# Design review: an antibody Fv against a Bacillota XRE family transcriptional regulator

Target, the XRE family regulator or one domain of it: MITLRIAELLEEKNLTRYWLAQQTGIKYQTIDGYYKNKIVRYDSYILDKICHALHCTPAELFYYDDEES

Starting Fv: VH: QVQLVQSGAEVKKPGSSVKVSCKASGGSFDKYFISWVRQAPGQGLEYLGEVAAGYDETNYNKKFKGRVTITADKSTSTAYMELSSLRSEDTAVYYCARGITFDDDDDDGFAYWGQGTMVTVSS VL: DVVMTQSPLSLPVTLGQPASISCRSSQSLLNNIGENLLNWFQQRPGQSPRRLIYKVSNRDSGVPDRFSGSGSGTDFTLKISRVEAEDVGVYYCMQNQALPITFGQGTKLEIK

Structure prediction before any mutation:
């Protein structure tokens, strides 16, 4: 399963969805959708802004878990 | 039209708690933060914290060291701020304000304020 | 915490003359898309704060055009081109770029 590590990264940095919305200029509702992994079609513009704000790469942002059992 | 109506003035003893309400009307209560700001007599404005009623985010000013609890009730469109372990320096007018909004509308953060609630802490 | 410093703290002004209030932040208020998250409020005696200007220079509806804001980064200014009697009150700058939200100390504008 492919997910975004936004919640983990924000917690590690002691930051909030409020902060991320304000830094990126992306609406809070959209940030929350990415944060909760409710998105199935990722917008590269949004991912770029999130990576810039969190000082991370897409590789650090994405998590893949293919565990079956 | 957005309107924020707060509960009435309170007189409290040191060590007790106060809970102030802020009822919002005119708009979707689940599309913005409700923020709390206080003003001691003759002093400036101080942020306490905020709640996003439509979401599970609440933010606090660490200055209050867990003495403040901010909640919201979507069914009544009402936010609450509770301040515990009251001290005389907590005497202030407590305001609620509409914080940032969550949709594409113009930035209207802190454009709407409640009328204020005077809380007096005296022995 | 971001410290917001206003000057002057007391501002006596003759009616019809200009007024200028400075606000300085301890760190940049610029977000990642080039917006400065700095706002100005007016509080008339006995009233709740009223927002005048958001994001440095955008006047709220109903705010007279004699009010203007400018600045970037850490240095910001509110100007009143011609002070009127109704402008008496305390003016606050506020940043919401970082939590906690913080205000300047206030500038008390009086007619001399």
């Amino acid at each position: 399963m492919i997910t975004l590590r936004i919640a983990e990264l924000l917690e590690e940095k002691n930051l909030t969805r409020y902060w991320l919305a304000q830094q990126t200029g992306i609406k809070y509702q959209t940030i929350d959708g990415y944060y909760k992994n409710k998105i199935v079609r990722y917008d590269s513009y949004i991912l770029d802004k999130i990576c810039h704000a969190l000082h991370c790469t897409p590789a650090e942002l994405f998590y893949y878990d293919d565990e079956e059992s | 039209q957005v309107q924020l109506v707060q509960s009435g003035a309170e007189v409290k003893k040191p060590g007790s708690s106060v809970k102030v309400s802020c009822k919002a009307s005119g708009g979707s209560f689940d599309k913005y933060f409700i923020s709390w700001v206080r003003q001691a007599p003759g002093q400036g404005l101080e942020y306490l914290g905020e709640v996003a009623a439509g979401y599970d985010e609440t933010n606090y000013n660490k200055k209050f060291k867990g003495r403040v609890t901010i909640t919201a009730d979507k069914s009544t469109s009402t936010a609450y701020m509770e301040l515990s372990s009251l001290r005389s320096e907590d005497t202030a007018v407590y305001y609620c304000a509409r914080g940032i909004t969550f949709d594409d509308d113009d930035d209207d953060g802190f454009a709407y304020w409640g009328q204020g609630t005077m809380v007096t802490v005296s022995s | 915490d971001v410290v917001m410093t206003q000057s002057p703290l007391s501002l006596p002004v003759t009616l019809g003359q200009p007024a200028s209030i400075s606000c300085r932040s301890s760190q940049s208020l610029l977000n990642n898309i080039g917006e400065n998250l700095l706002n100005w409020f007016q509080q008339r005696p006995g009233q709740s704060p009223r927002r005048l200007i958001y994001k440095v220079s955008n006047r709220d509806s109903g705010v007279p055009d004699r009010f203007s804001g400018s600045g970037s980064g850490t240095d910001f200014t509110l100007k009143i081109s011609r002070v009127e009697a109704e402008d008496v009150g305390v003016y606050y700058c506020m940043q919401n770029q970082a939590l906690p939200i913080t205000f300047g100390q206030g500038t008390k504008l009086e007619i001399k």

Binder residues are marked HC (heavy chain) or LC (light chain) and numbered sequentially along each chain; unmarked residues are the target's. All structures and binding outcomes here are model predictions, and experiments might show otherwise.

The site is mostly helical. In the starting design, the HC loops gather around target Tyr18 and Tyr28 and pair acidic side chains with Arg17 and Lys36. The LC loops mainly cover Gln22, Gln23 and the loop residue Gly25. Each variant is built on and compared with the template, the best design so far.

## HC Asp104 to Tyr and LC Leu37 to Gly

Applied to the starting design, HC Asp104 to Tyr with LC Leu37 to Gly is predicted to be detrimental to binding. In the template, HC Asp104 in CDR-H3 only grazes Lys27, while LC Leu37 in CDR-L1 rests against Gln22. The variant cannot be placed reliably, so its contacts are unknown. Glycine may remove packing and loosen the loop, but either mutation could be responsible. Neither is kept.

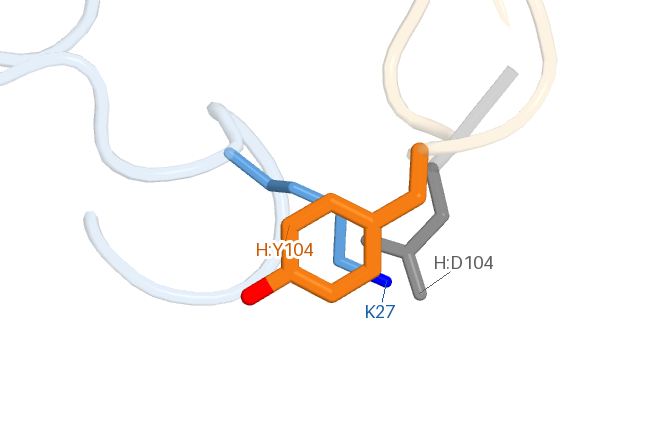
HC Asp104 to Tyr near target Lys27, with the old side chain gray, the new one orange and the target blue. The close-ups each come from a single predicted structure, whose polar contacts are dashed; the text goes by what most predictions agree on, which may be fewer bonds.

## HC Tyr55 to Asn and LC Leu99 to Val

With HC Tyr55 to Asn and LC Leu99 to Val, binding drops, per the model. HC Tyr55 in CDR-H2 lies against Tyr28 and Asp32, and LC Leu99 in CDR-L3 against Tyr18. Shortening both plausibly costs packing on the target's tyrosines, though the variant yields no trustworthy structure to check this. The template stands.

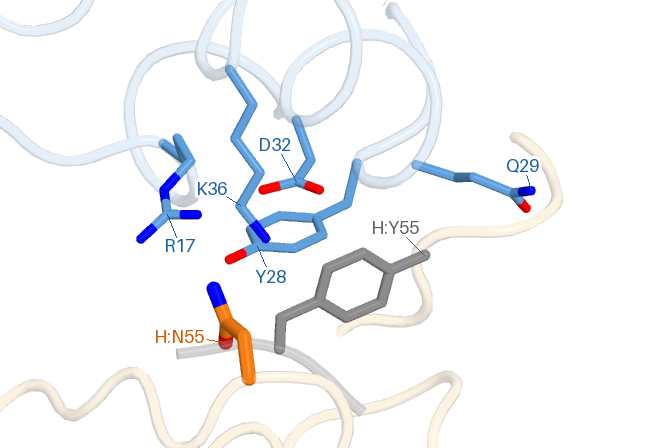
HC Tyr55 to Asn, overlaid on the template's pose, with target Arg17, Tyr28, Gln29, Asp32 and Lys36.

## LC Asn32 to Leu

Once LC Asn32 to Leu is introduced, the predicted interaction strengthens greatly. This CDR-L1 position keeps its packing and main-chain hydrogen bond with Gln23, and leucine also reaches Thr24, His52 and Ala53. Elsewhere, HC Phe102 gains a main-chain hydrogen bond with Gln29. The likely benefit is burial of a nonpolar side chain against methyl groups and a histidine ring that asparagine leaves unused. This variant becomes the template.

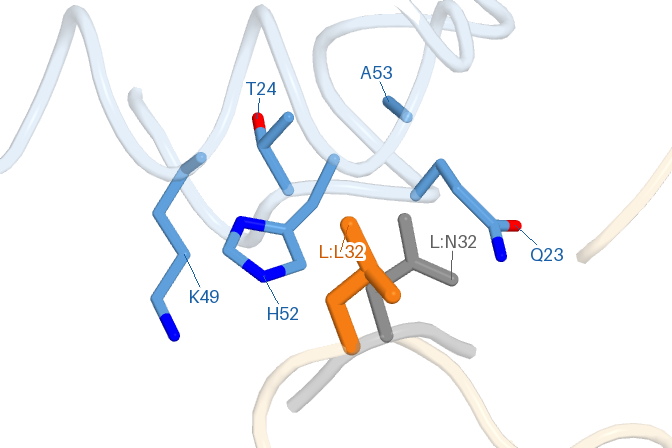
LC Asn32 to Leu with target Gln23, Thr24, Lys49, His52 and Ala53.

## HC Tyr55 to His

HC Tyr55 to His is predicted to be neutral for binding. The tyrosine now contacts Tyr28, Gln29 and Asp32; histidine retains Tyr28 and Asp32, while HC Asp104 loses a salt bridge to Lys27. The smaller ring seems an adequate substitute, but the template keeps tyrosine.

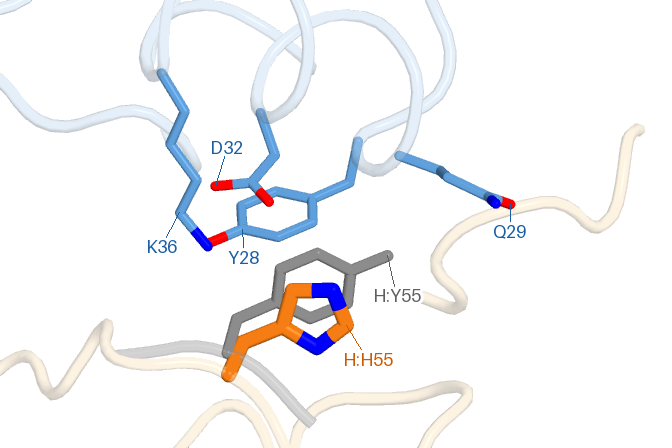
HC Tyr55 to His with target Tyr28, Gln29, Asp32 and Lys36.

## LC Gln97 to Leu

With LC Gln97 to Leu, modelled binding rises. This CDR-L3 residue trades a hydrogen bond to Gln23 for packing against Gln22 and Gln23. A surface hydrogen bond competes with water, so covering the glutamines' methylene groups may be worth more. The mutation is carried forward.

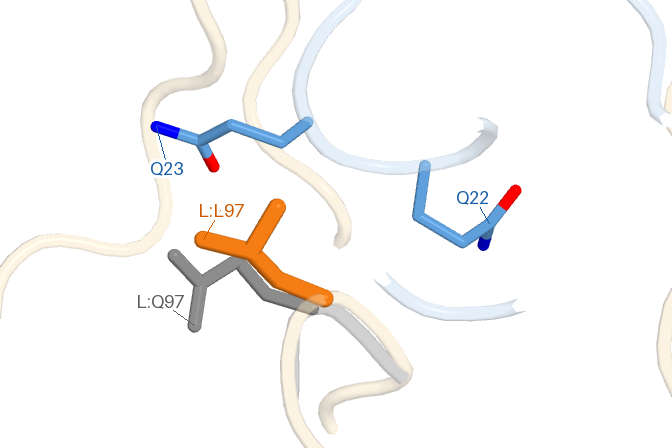
LC Gln97 to Leu with target Gln22 and Gln23.

## HC Glu57 to Leu

Once HC Glu57 becomes Leu, the computed interaction weakens. This CDR-H2 glutamate forms a salt bridge with Arg17 and hydrogen bonds to Thr16, Tyr28 and the Tyr18 backbone. Leucine keeps only packing against Tyr28, and neighbouring HC residues lose contacts with Tyr18 and Tyr28. The carboxylate appears to anchor a polar network that a hydrocarbon cannot join. Glutamate stays.

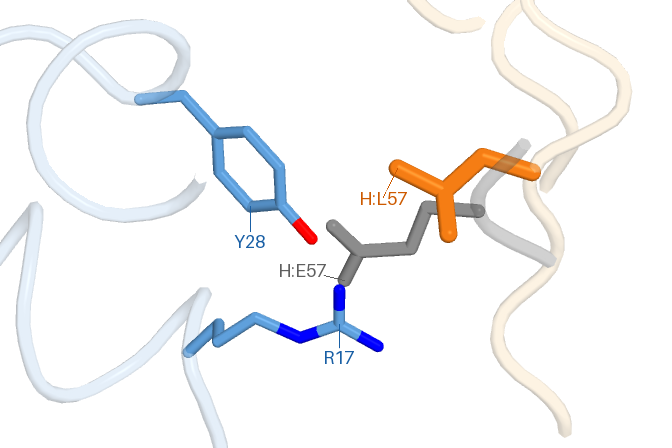
HC Glu57 to Leu, with the old binder overlaid on the new pose, beside target Arg17 and Tyr28.

## LC Ile33 to Ala and LC Val56 to Ala

Applied together, LC Ile33 to Ala and LC Val56 to Ala are predicted to benefit binding. In CDR-L1, isoleucine presses against Gly25, whereas alanine just brushes Gln23, Thr24 and Gly25. LC position 56, in CDR-L2, has no lasting target contact in either form. The LC Leu32 backbone gains a hydrogen bond to Lys49 as that residue's Thr24 contact goes. Less bulk may let CDR-L1 settle differently, but the effects cannot be separated. Both mutations enter the template.

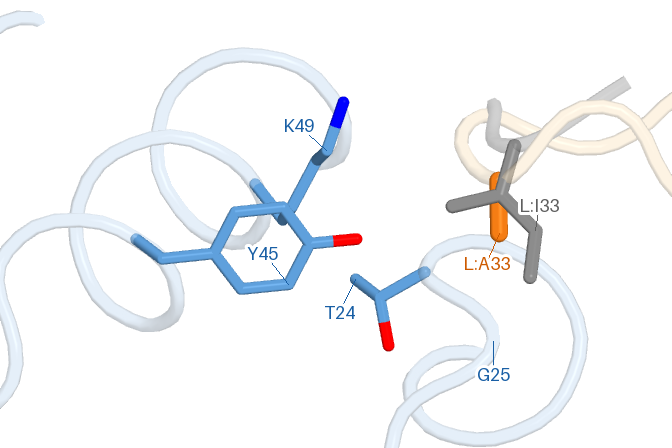
LC Ile33 to Ala with target Thr24, Gly25, Tyr45 and Lys49.

## HC Glu50 to Ser

With HC Glu50 to Ser, binding rises, per the model. The CDR-H2 glutamate sits against Tyr18, while serine makes no persistent target contact. HC Tyr55 gains a backbone hydrogen bond to Arg17, HC Asn59 meets Thr16, and LC Leu32 regains Thr24. HC Asp56 loses its salt bridges to Arg17 and Lys36 but also escapes the like charge of Asp32. Removing a carboxylate with no charged partner on the target may lower the cost of shedding water. Serine is carried forward.

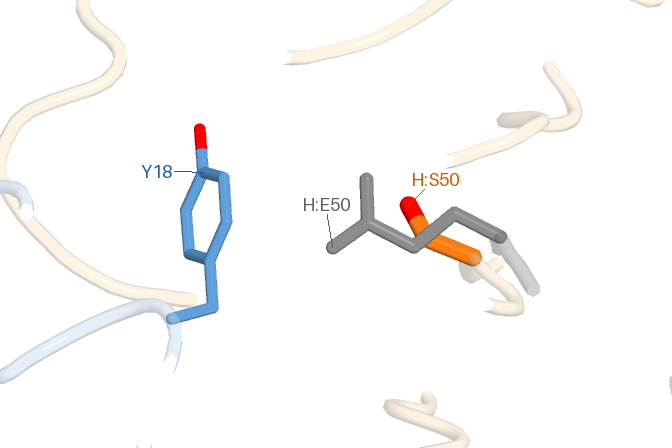
HC Glu50 to Ser with target Tyr18.

## HC Tyr55 to Arg

Once HC Tyr55 to Arg is introduced, the predicted interaction remains about as strong. Arginine forms a salt bridge with Asp32 in place of tyrosine's packing and backbone bond to Arg17. HC Asp56 recovers its salt bridges, along with its closeness to Asp32. Gains and losses seem to cancel, and the template is unchanged.

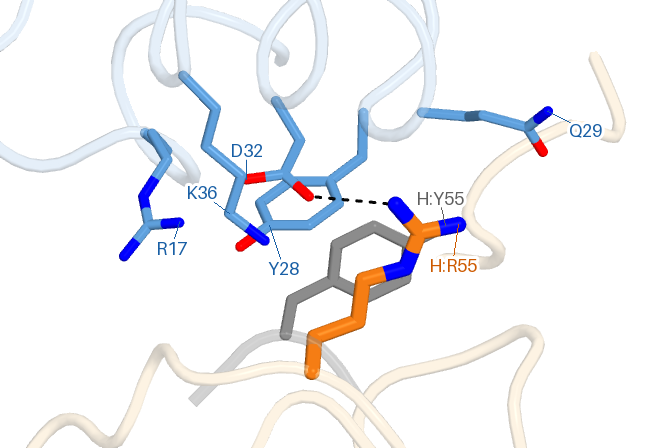
HC Tyr55 to Arg with target Arg17, Tyr28, Gln29, Asp32 and Lys36.

## HC Tyr55 to His and LC Ala33 to Asn

The pairing of HC Tyr55 to His with LC Ala33 to Asn is predicted to be neutral. Histidine holds only Tyr28, asparagine rests on Gly25, and HC Asp56 again recovers its charged contacts. Since histidine alone is neutral on an earlier template, fuller contact with Gly25 probably adds little. Neither mutation is kept.

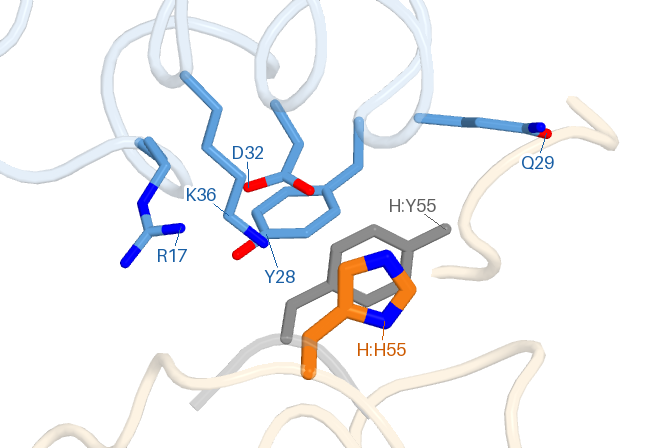
HC Tyr55 to His with target Arg17, Tyr28, Gln29, Asp32 and Lys36.

## LC Asn96 to Ser

With LC Asn96 to Ser, modelled binding holds steady. This CDR-L3 residue hydrogen-bonds to Gln22 through its backbone, which may explain why a smaller side chain serves. Serine adds a backbone bond to Tyr18, while HC Asn59 loses Thr16 and LC Leu32 loses Thr24. Asparagine stays.

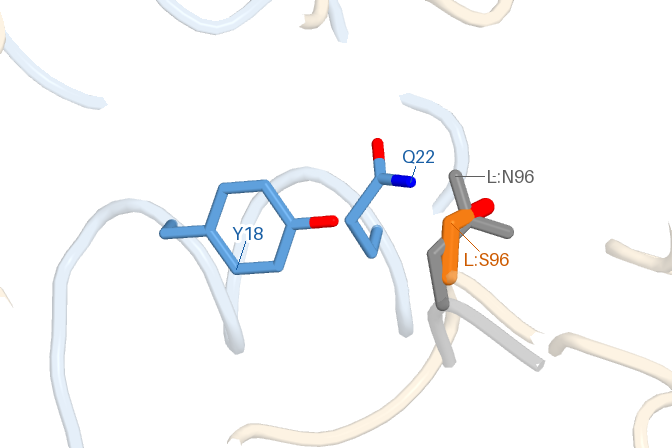
LC Asn96 to Ser with target Tyr18 and Gln22.

## LC Asn31 to Tyr and LC Asn96 to Arg

Once LC Asn31 to Tyr and LC Asn96 to Arg are introduced, the predicted interaction weakens sharply. LC Asn31 in CDR-L1 hydrogen-bonds to the Gln22 backbone and lies against Gln23. Both replacements lose their hydrogen bonding to Gln22 and merely skim the target, and LC Leu32 loses its hold on Gln23. Added bulk probably pushes the loops off this helix, though neither mutation is isolated. The template stands.

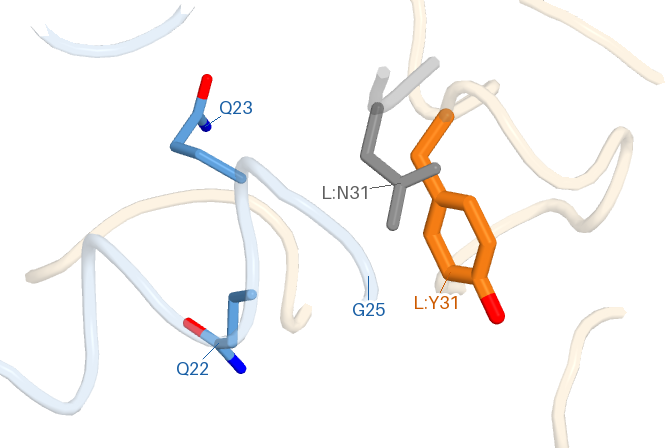
LC Asn31 to Tyr with target Gln22, Gln23 and Gly25.

## HC Phe33 to Leu

Applied to the template, HC Phe33 to Leu is predicted to be neutral for binding. The CDR-H1 phenylalanine spans Tyr18 and Tyr28. Leucine reaches only Tyr18, but HC Ala52 now meets Tyr28, perhaps compensating. Phenylalanine is retained.

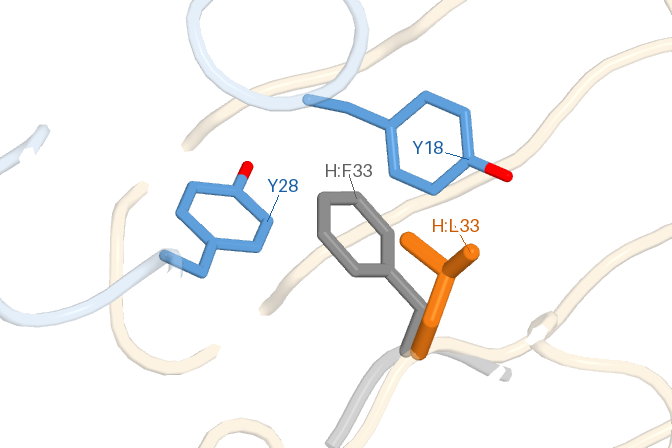
HC Phe33 to Leu with target Tyr18 and Tyr28.

## HC Phe102 to Leu

With HC Phe102 to Leu, binding holds steady, per the model. The CDR-H3 ring lies against Tyr28 and Gln29; leucine still covers Tyr28 and engages Gln29 through a main-chain hydrogen bond. Nonpolar bulk seems sufficient without aromaticity. The mutation is not carried forward.

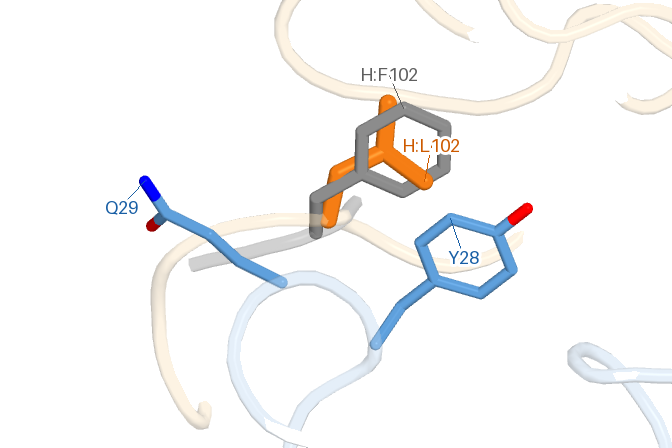
HC Phe102 to Leu with target Tyr28 and Gln29.

## HC Asn59 to Ser and HC Asp108 to Leu

Once HC Asn59 to Ser and HC Asp108 to Leu are introduced, computed binding is essentially unaltered. Serine in CDR-H2 gives up most of the Thr16 contact. In CDR-H3, where aspartate hardly reaches Gln22, leucine packs against Tyr18 and Gln22 and its backbone bonds to Tyr18. HC Ile100 loses Tyr18, however, so one contact may simply replace another. The template is unchanged.

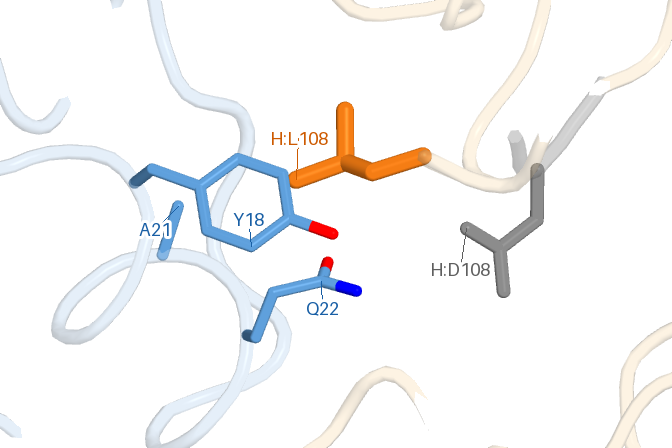
HC Asp108 to Leu with target Tyr18, Ala21 and Gln22.

## The resulting design

The best design carries HC Glu50 to Ser, LC Asn32 to Leu, LC Ile33 to Ala, LC Val56 to Ala and LC Gln97 to Leu. It is predicted to bind far better than the start, and its interface is modelled with confidence.

Final Fv: VH: QVQLVQSGAEVKKPGSSVKVSCKASGGSFDKYFISWVRQAPGQGLEYLGSVAAGYDETNYNKKFKGRVTITADKSTSTAYMELSSLRSEDTAVYYCARGITFDDDDDDGFAYWGQGTMVTVSS VL: DVVMTQSPLSLPVTLGQPASISCRSSQSLLNLAGENLLNWFQQRPGQSPRRLIYKASNRDSGVPDRFSGSGSGTDFTLKISRVEAEDVGVYYCMQNLALPITFGQGTKLEIK

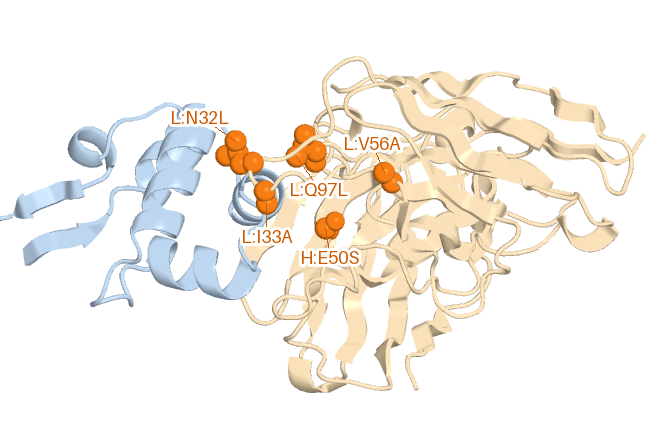
The whole final complex, with the target pale blue, the binder pale orange and side chains that differ from the start as orange spheres.

## What this target wants

The predictions favor leucine at LC 32, reaching from Gln23 toward His52 and Ala53, and at LC 97, against Gln23. They favor compact residues nearby: asparagine at LC 31, asparagine or serine at LC 96, and alanine at LC 33, whose gain is seen only together with LC Ala56.

On the HC side, they favor glutamate at HC 57 for the polar network around Arg17, and small, neutral serine at HC 50. HC Phe33, HC Ile100, HC Phe102 and LC Leu99 supply nonpolar cover for Tyr18 and Tyr28. Either phenylalanine can be leucine, and HC 55 accepts tyrosine, histidine or arginine.

The predictions argue against a hydrophobic replacement for HC Glu57 and, most strongly, against enlarging LC 31 and LC 96 together. HC Tyr104 with LC Gly37, and HC Asn55 with LC Val99, are also disfavored as pairs.